Scientist: The target is translation initiation factor 5A: MTGPMPIKDLKPGSYVMVDNEPCKVLSITKSKPGKHGSAKAKVETMGLFDNKKRMIMKPASATVVVPLIEKKKAQVLSTSGDIAQLMDMEDYSTFEAKVPGEMKSSVQPGNEISYWKIGDRILLRE

The starting antibody Fv, with its heavy chain (HC) and light chain (LC) each numbered sequentially, is: VH: EVQLVESGGGLVQPGGSLRLSCAASGFTSSNFNLHWVRQAPGKGLEWVAYIRTSDGKIYYADSVKGRFTISADTSKNTAYLQMNSLRAEDTAVYYCARIDFEYDSSSGTYILVAYWGQGTLVTVSS VL: DIQMTQSPSSLSASVGDRVTITCRASQSIRDALAWYQQKPGKAPKLLIYSASYLASGVPSRFSGSRSGTDFTLTISSLQPEDFATYYCQQNRGGRKTFGQGTKVEIK

Predicted structure:
Amino acid sequence: MTGPMPIKDLKPGSYVMVDNEPCKVLSITKSKPGKHGSAKAKVETMGLFDNKKRMIMKPASATVVVPLIEKKKAQVLSTSGDIAQLMDMEDYSTFEAKVPGEMKSSVQPGNEISYWKIGDRILLRE
Amino acid sequence: EVQLVESGGGLVQPGGSLRLSCAASGFTSSNFNLHWVRQAPGKGLEWVAYIRTSDGKIYYADSVKGRFTISADTSKNTAYLQMNSLRAEDTAVYYCARIDFEYDSSSGTYILVAYWGQGTLVTVSS
Amino acid sequence: DIQMTQSPSSLSASVGDRVTITCRASQSIRDALAWYQQKPGKAPKLLIYSASYLASGVPSRFSGSRSGTDFTLTISSLQPEDFATYYCQQNRGGRKTFGQGTKVEIK
């Protein structure tokens, strides 16, 4: 579910869309602009797919978009190099995903693994 | 070798309760994906409920939601269907079906296989 | 709620015939469709999952395909053991829904 959320409800570990990229909130700081300005929120984030930092600078009263994250399970059917063929455990659809180096020992044929679906994109999880 | 056996069916009055069991033997995996599917006499198949034991995911058909509860005991390789507030339209043969994966040497990958029990008859009649 | 409309409700065929059964979903279910075979007095048997993949142990004369929300089960050359009732099932929406069934009878 993507939808508006008050920026004040974000906390470290929350998820937010930045420039159409799903990101994890690392930190939130507020600043007090001059005596007539409203408070600003500075939100430091890390991209879930690209590991790049992104910043949100908005009034504290503003809203942000929260990504819809579907948390799912898949069976590993086969692997070739750093690519795995997987099958979703609910609808039995198949898909391929690149296996992060740190997950290579857990993403093996015959194992069940977790993954997140965010739009059309797949993020393998432990 | 591999076997699923349903039990607990019988005759019950409207408003009554029954508990069905689906006992598995010959499986190597302690986690499982299991469906309950029913078939009224002379009618087609109706899916009832689903459980995935690896993370506890559960779904129900609208016709039974709030009245039926699916559960599992992985240490006993057994799933259950608690049926409360039974109605005449719940009269059916109840099947359990377990989804698994087998290595297929001809394709070199794991492929989906489904195992079914023999069914147990539930009759709801005054 | 996703409805599955299966057709025909019954058909008669001879051994060796090519048989085609269809299901239409009331909304998009992508490839989340399975086909089952059931013989009288027996539990159903899974034939096809994810619209087109054969389940373990299923003969290659069975195939499945998708065009939009229309799904087809084909038996390329009907065998005596294929006289049964066939059901489609969608898996897309959390609530799994069967079609009404198609009875395949000997001519």

Colleague: All the structures and binding effects we discuss are computed predictions, not measurements.

Scientist: What do HC F32Y, HC E102V and LC L33F do together?

Colleague: The mutant is predicted to bind better than the start and becomes the running best. These positions, in CDR-H1, CDR-H3 and CDR-L1, make no stable target contact before or after. However, HC N33 gains hydrogen bonds to target Y92 and the M89 backbone, and HC H35 settles against Y92. The benefit may be indirect, and no single mutation can be credited.

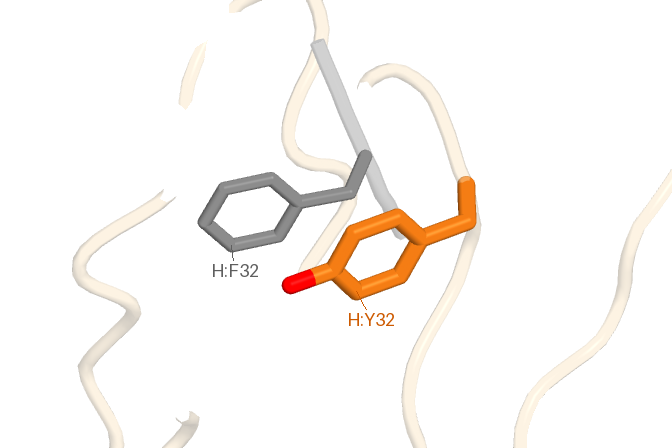
HC F32Y, with no target residue near enough to draw; close-ups show old side chains in gray, new ones in orange and target residues in blue. Each close-up shows one of several predicted models, with close polar atoms joined by dashes; a bond that most other predictions lack is treated as absent in the text.

Scientist: What about HC K57Y, in CDR-H2?

Colleague: It scores below the running best and is dropped. The tyrosine hydrogen-bonds to target E90, which the lysine only grazes. But E90 loses its salt bridge with HC R52 and its hydrogen bond with HC Y59, while HC Y50 loses its bond to the target M89 backbone. The new bond seems to cost an existing network.

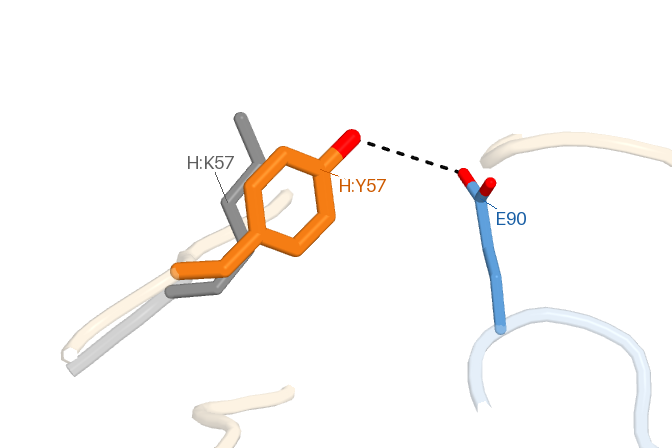
HC K57Y beside target E90.

Scientist: And HC N33I, in CDR-H1?

Colleague: This mutant is predicted to bind better, so it carries forward. Asparagine's hydrogen bonds to target Y92 and the M89 backbone give way to isoleucine packing against both residues. Methionine and a tyrosine ring offer a largely nonpolar surface, which probably suits a hydrophobic partner.

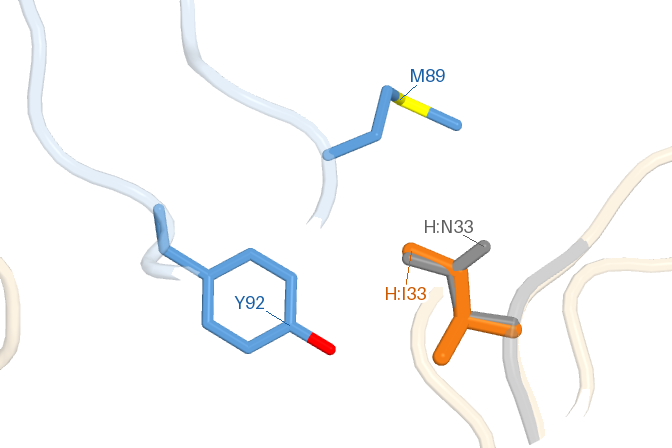
HC N33I with target M89 and Y92.

Scientist: How does LC D31P, in CDR-L1, fare?

Colleague: It scores about level with the running best, and aspartate stays. Neither residue holds a steady target contact here. Neighboring LC R30 trades a salt bridge with target D120 for one with D91, but also nears the positive K72, so the shifts may cancel.

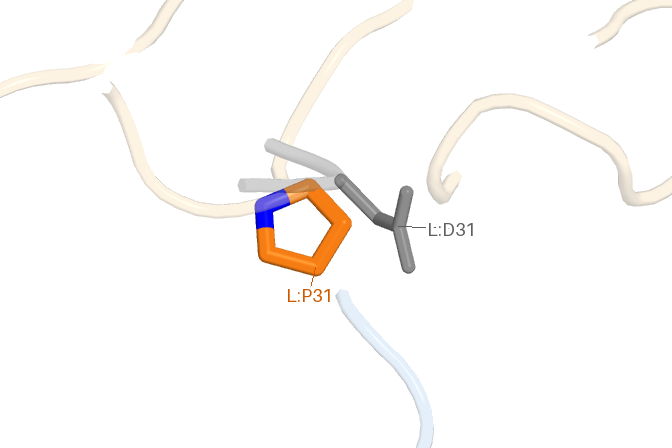
LC D31P, with no target residue near enough to draw.

Scientist: Suppose we pair HC D55G, in CDR-H2, with LC G93F, in CDR-L3?

Colleague: Predicted binding is worse, and neither is kept. HC D55 rests against target K73, a contact glycine cannot supply. LC G93 brushes target E90, whereas phenylalanine finds no lasting partner. Losing an acidic side chain beside a lysine could matter, but the effects aren't separated.

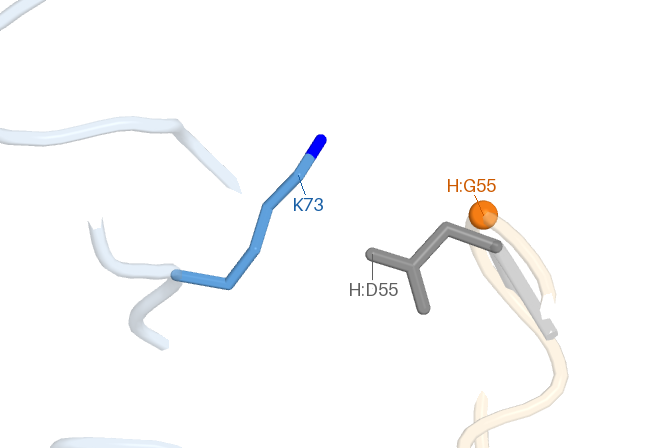
HC D55G beside target K73.

Scientist: What does HC I99V do in CDR-H3?

Colleague: Predicted binding is essentially unchanged, so isoleucine remains. Both side chains pack against target Y92, suggesting that isoleucine's extra carbon adds little.

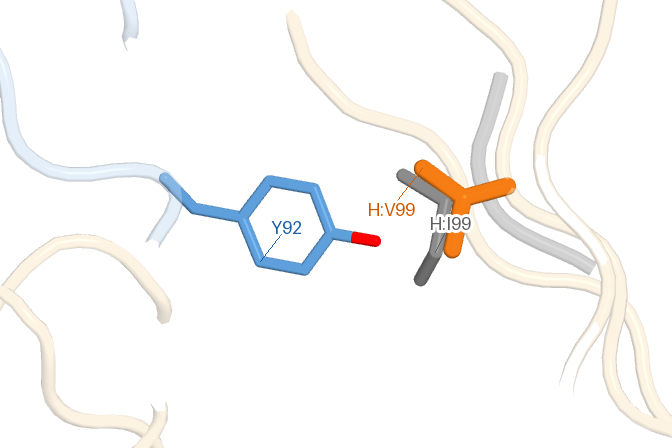
HC I99V beside target Y92.

Scientist: How about HC R52F with LC N91G?

Colleague: The pair scores above the running best, and both carry forward. In CDR-H2, phenylalanine gives up arginine's salt bridge to target E90, keeps its packing against K73 and M89, and adds E112. HC K57 now lies against E90 and hydrogen-bonds to the target K71 backbone. In CDR-L3, asparagine's packing against target D91 fades to a light touch. An uncharged ring may suit the spot beside K73 better than arginine does, though either mutation could drive the gain.

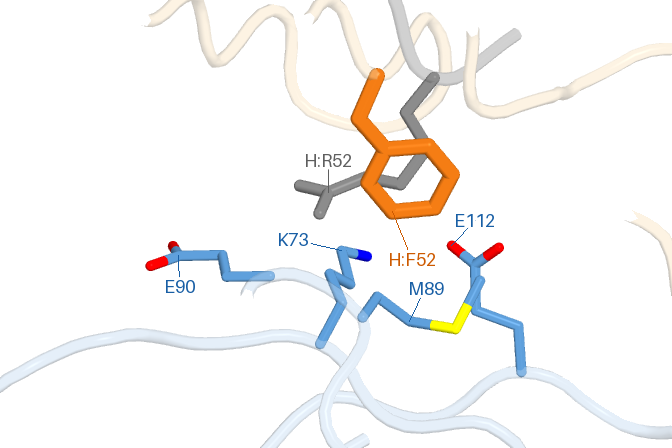
HC R52F among target K73, M89, E90 and E112.

Scientist: What happens with HC F52Q, HC T109V and HC L112W?

Colleague: The mutant is predicted to bind far worse and is discarded. It has no reliable modelled pose, so I can only describe what is at stake. HC F52 packs against target K73, M89 and E112. In CDR-H3, HC T109 hydrogen-bonds to the target L77 backbone, and HC L112 sits against target M87 and Y92. Losing the ring, losing the hydroxyl or adding bulk could each hurt.

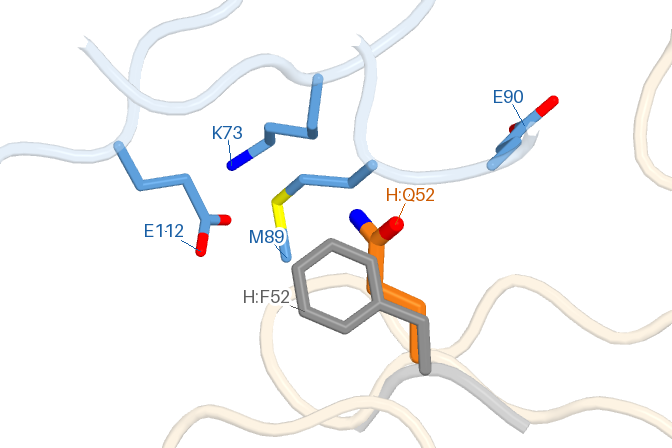
HC F52Q with target K73, M89, E90 and E112.

Scientist: And HC Y110R, in CDR-H3, with LC Y53D, in CDR-L2?

Colleague: That scores below the running best, which stands. Arginine retains tyrosine's backbone hydrogen bond with target L77 and its packing against L77, P109 and G110, adding a bond to Q75. LC position 53 switches its hydrogen bond from target Q85 to T94. Meanwhile, LC D31, which reaches the target in the running best, loses contact with S93 and the T94 backbone. These mixed changes don't clearly explain the decline.

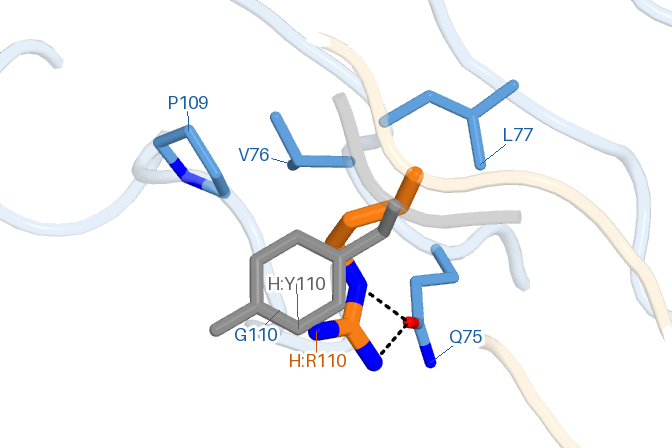
HC Y110R with target Q75, V76, L77, P109 and G110.

Scientist: What comes of HC I33D, HC I99L and LC D31N?

Colleague: Predicted binding is far worse, so none is adopted. HC L99 still contacts target Y92, and LC N31 preserves aspartate's contacts with target S93 and T94. HC D33, however, replaces packing against target M89 and Y92 with a hydrogen bond to Y92. Burying a charge on that nonpolar patch is a plausible cost, though this mutant doesn't isolate it.

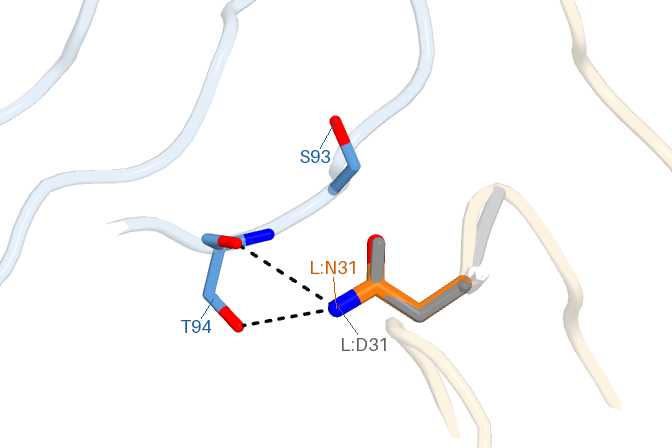
LC D31N with target S93 and T94.

Scientist: How do HC H35Y, HC Y50H and LC Y49V fare together?

Colleague: They score far below the running best and are set aside. In CDR-H1, HC Y35 keeps histidine's hydrogen bond and packing with target Y92. In CDR-H2, HC H50 loses tyrosine's bond to the target M89 backbone and its contact with E90. In the framework, LC V49 touches target Y92 instead of M87. The shorter replacements may lack the tyrosines' reach, but the blame can't be apportioned.

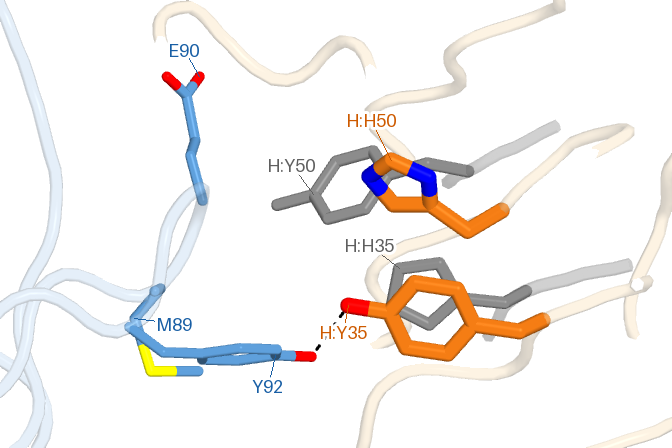
HC H35Y and HC Y50H with target M89, E90 and Y92.

Scientist: What about LC D31N alongside LC G93R?

Colleague: This mutant is predicted to bind far worse, leaving the running best unchanged. Here LC N31 loses the hydrogen bonds to target T94 and only skims S93. LC R93, like the glycine, makes just glancing contacts, and HC Y50 lets go of target M89 and E90. Since asparagine keeps its contacts in the earlier combination, the bulky arginine may be shifting the fit, though that is uncertain.

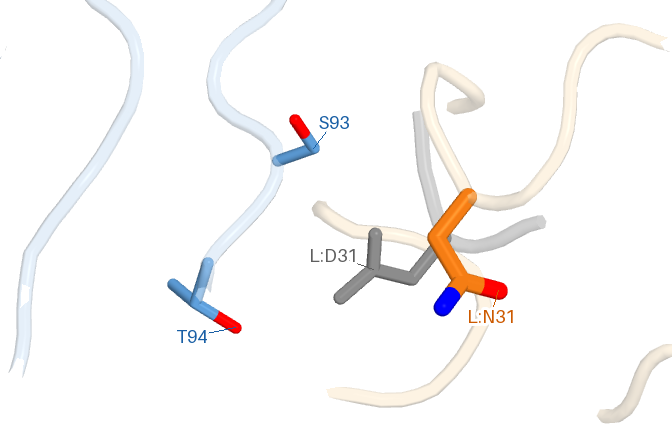
LC D31N with target S93 and T94.

Scientist: What does HC I33N do in this background?

Colleague: It scores far below the running best, so isoleucine stays. Asparagine hydrogen-bonds to target Y92 and the M89 backbone and still lies against Y92, but the packing against M89 goes. HC H35, T109 and L112 also lose contacts. As with the opposite mutation, nonpolar packing appears more valuable here than hydrogen bonds.

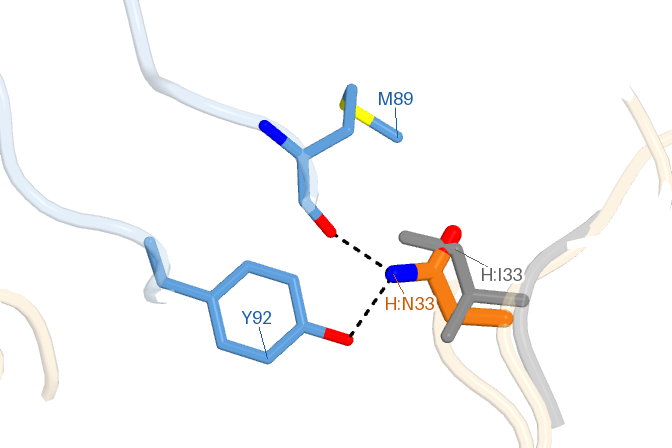
HC I33N with target M89 and Y92.

Scientist: And HC Y59K, HC F101H and HC Y110H?

Colleague: Binding is predicted to be far worse, and they are rejected. The pose is too uncertain to assign new contacts. In the running best, HC Y59 in CDR-H2 hydrogen-bonds to target E90, HC F101 in CDR-H3 covers target Q75, L77, M87 and M89, and HC Y110 lies along target L77, P109 and G110. More polar replacements probably cover these surfaces poorly, but their individual effects are unknown.

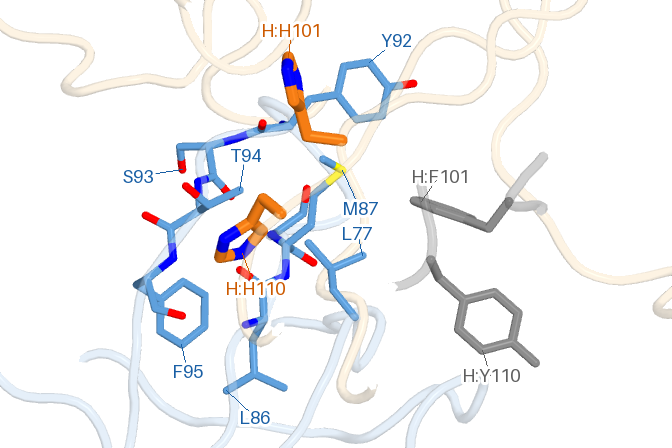
HC Y110H and HC F101H laid onto the earlier design's pose, with target residues including L77, M87 and Y92.

Scientist: How does HC I99L do alone?

Colleague: It is predicted to bind worse and isn't kept. Leucine, like isoleucine, touches target Y92, but HC L112 loses its packing there and LC D31 loses its bonds to target T94. Since valine is tolerated, this position may prefer a side chain that branches next to the backbone.

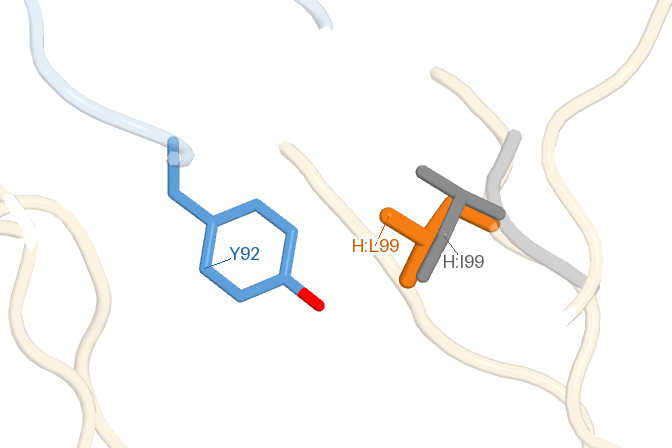
HC I99L beside target Y92.

Scientist: Which design is best overall?

Colleague: The one carrying HC F32Y, N33I, R52F and E102V with LC L33F and N91G. It is predicted to bind far better than the start, with a confidently modelled interface: VH: EVQLVESGGGLVQPGGSLRLSCAASGFTSSNYILHWVRQAPGKGLEWVAYIFTSDGKIYYADSVKGRFTISADTSKNTAYLQMNSLRAEDTAVYYCARIDFVYDSSSGTYILVAYWGQGTLVTVSS VL: DIQMTQSPSSLSASVGDRVTITCRASQSIRDAFAWYQQKPGKAPKLLIYSASYLASGVPSRFSGSRSGTDFTLTISSLQPEDFATYYCQQGRGGRKTFGQGTKVEIK

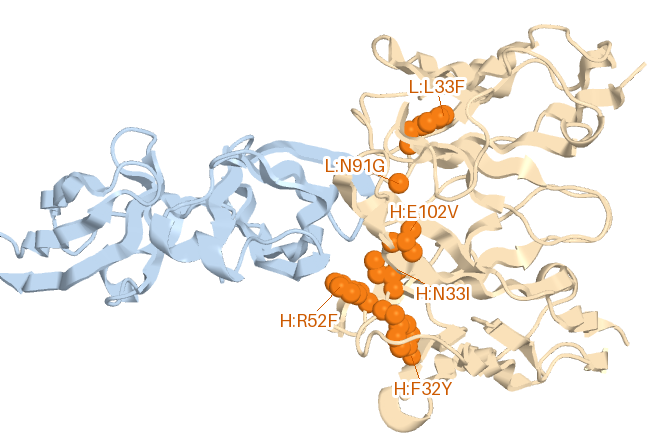
The final complex, with the target pale blue, the binder pale orange and side chains that differ from the start as orange spheres.

Scientist: So what does this target want from a binder?

Colleague: The predictions favor hydrophobic and aromatic cover over target L77, M87, M89 and Y92. The clearest evidence is for isoleucine at HC 33 and isoleucine or valine at HC 99. HC H35, F52, F101, Y110 and L112 and LC Y49 complete that cover, though their support comes from contacts and combined mutations.

Around it, they favor polar partners: HC Y50, K57 and Y59 at target E90 and the neighboring backbone, HC D55 beside target K73, and LC D31 at target T94.

They disfavor asparagine at HC 33, leucine at HC 99 and tyrosine at HC 57. Less certainly, they argue against charge at HC 33, bulk at LC 93 and polar replacements for the contacting aromatics. An added hydrogen bond is not expected to help when it displaces good packing or an established polar network.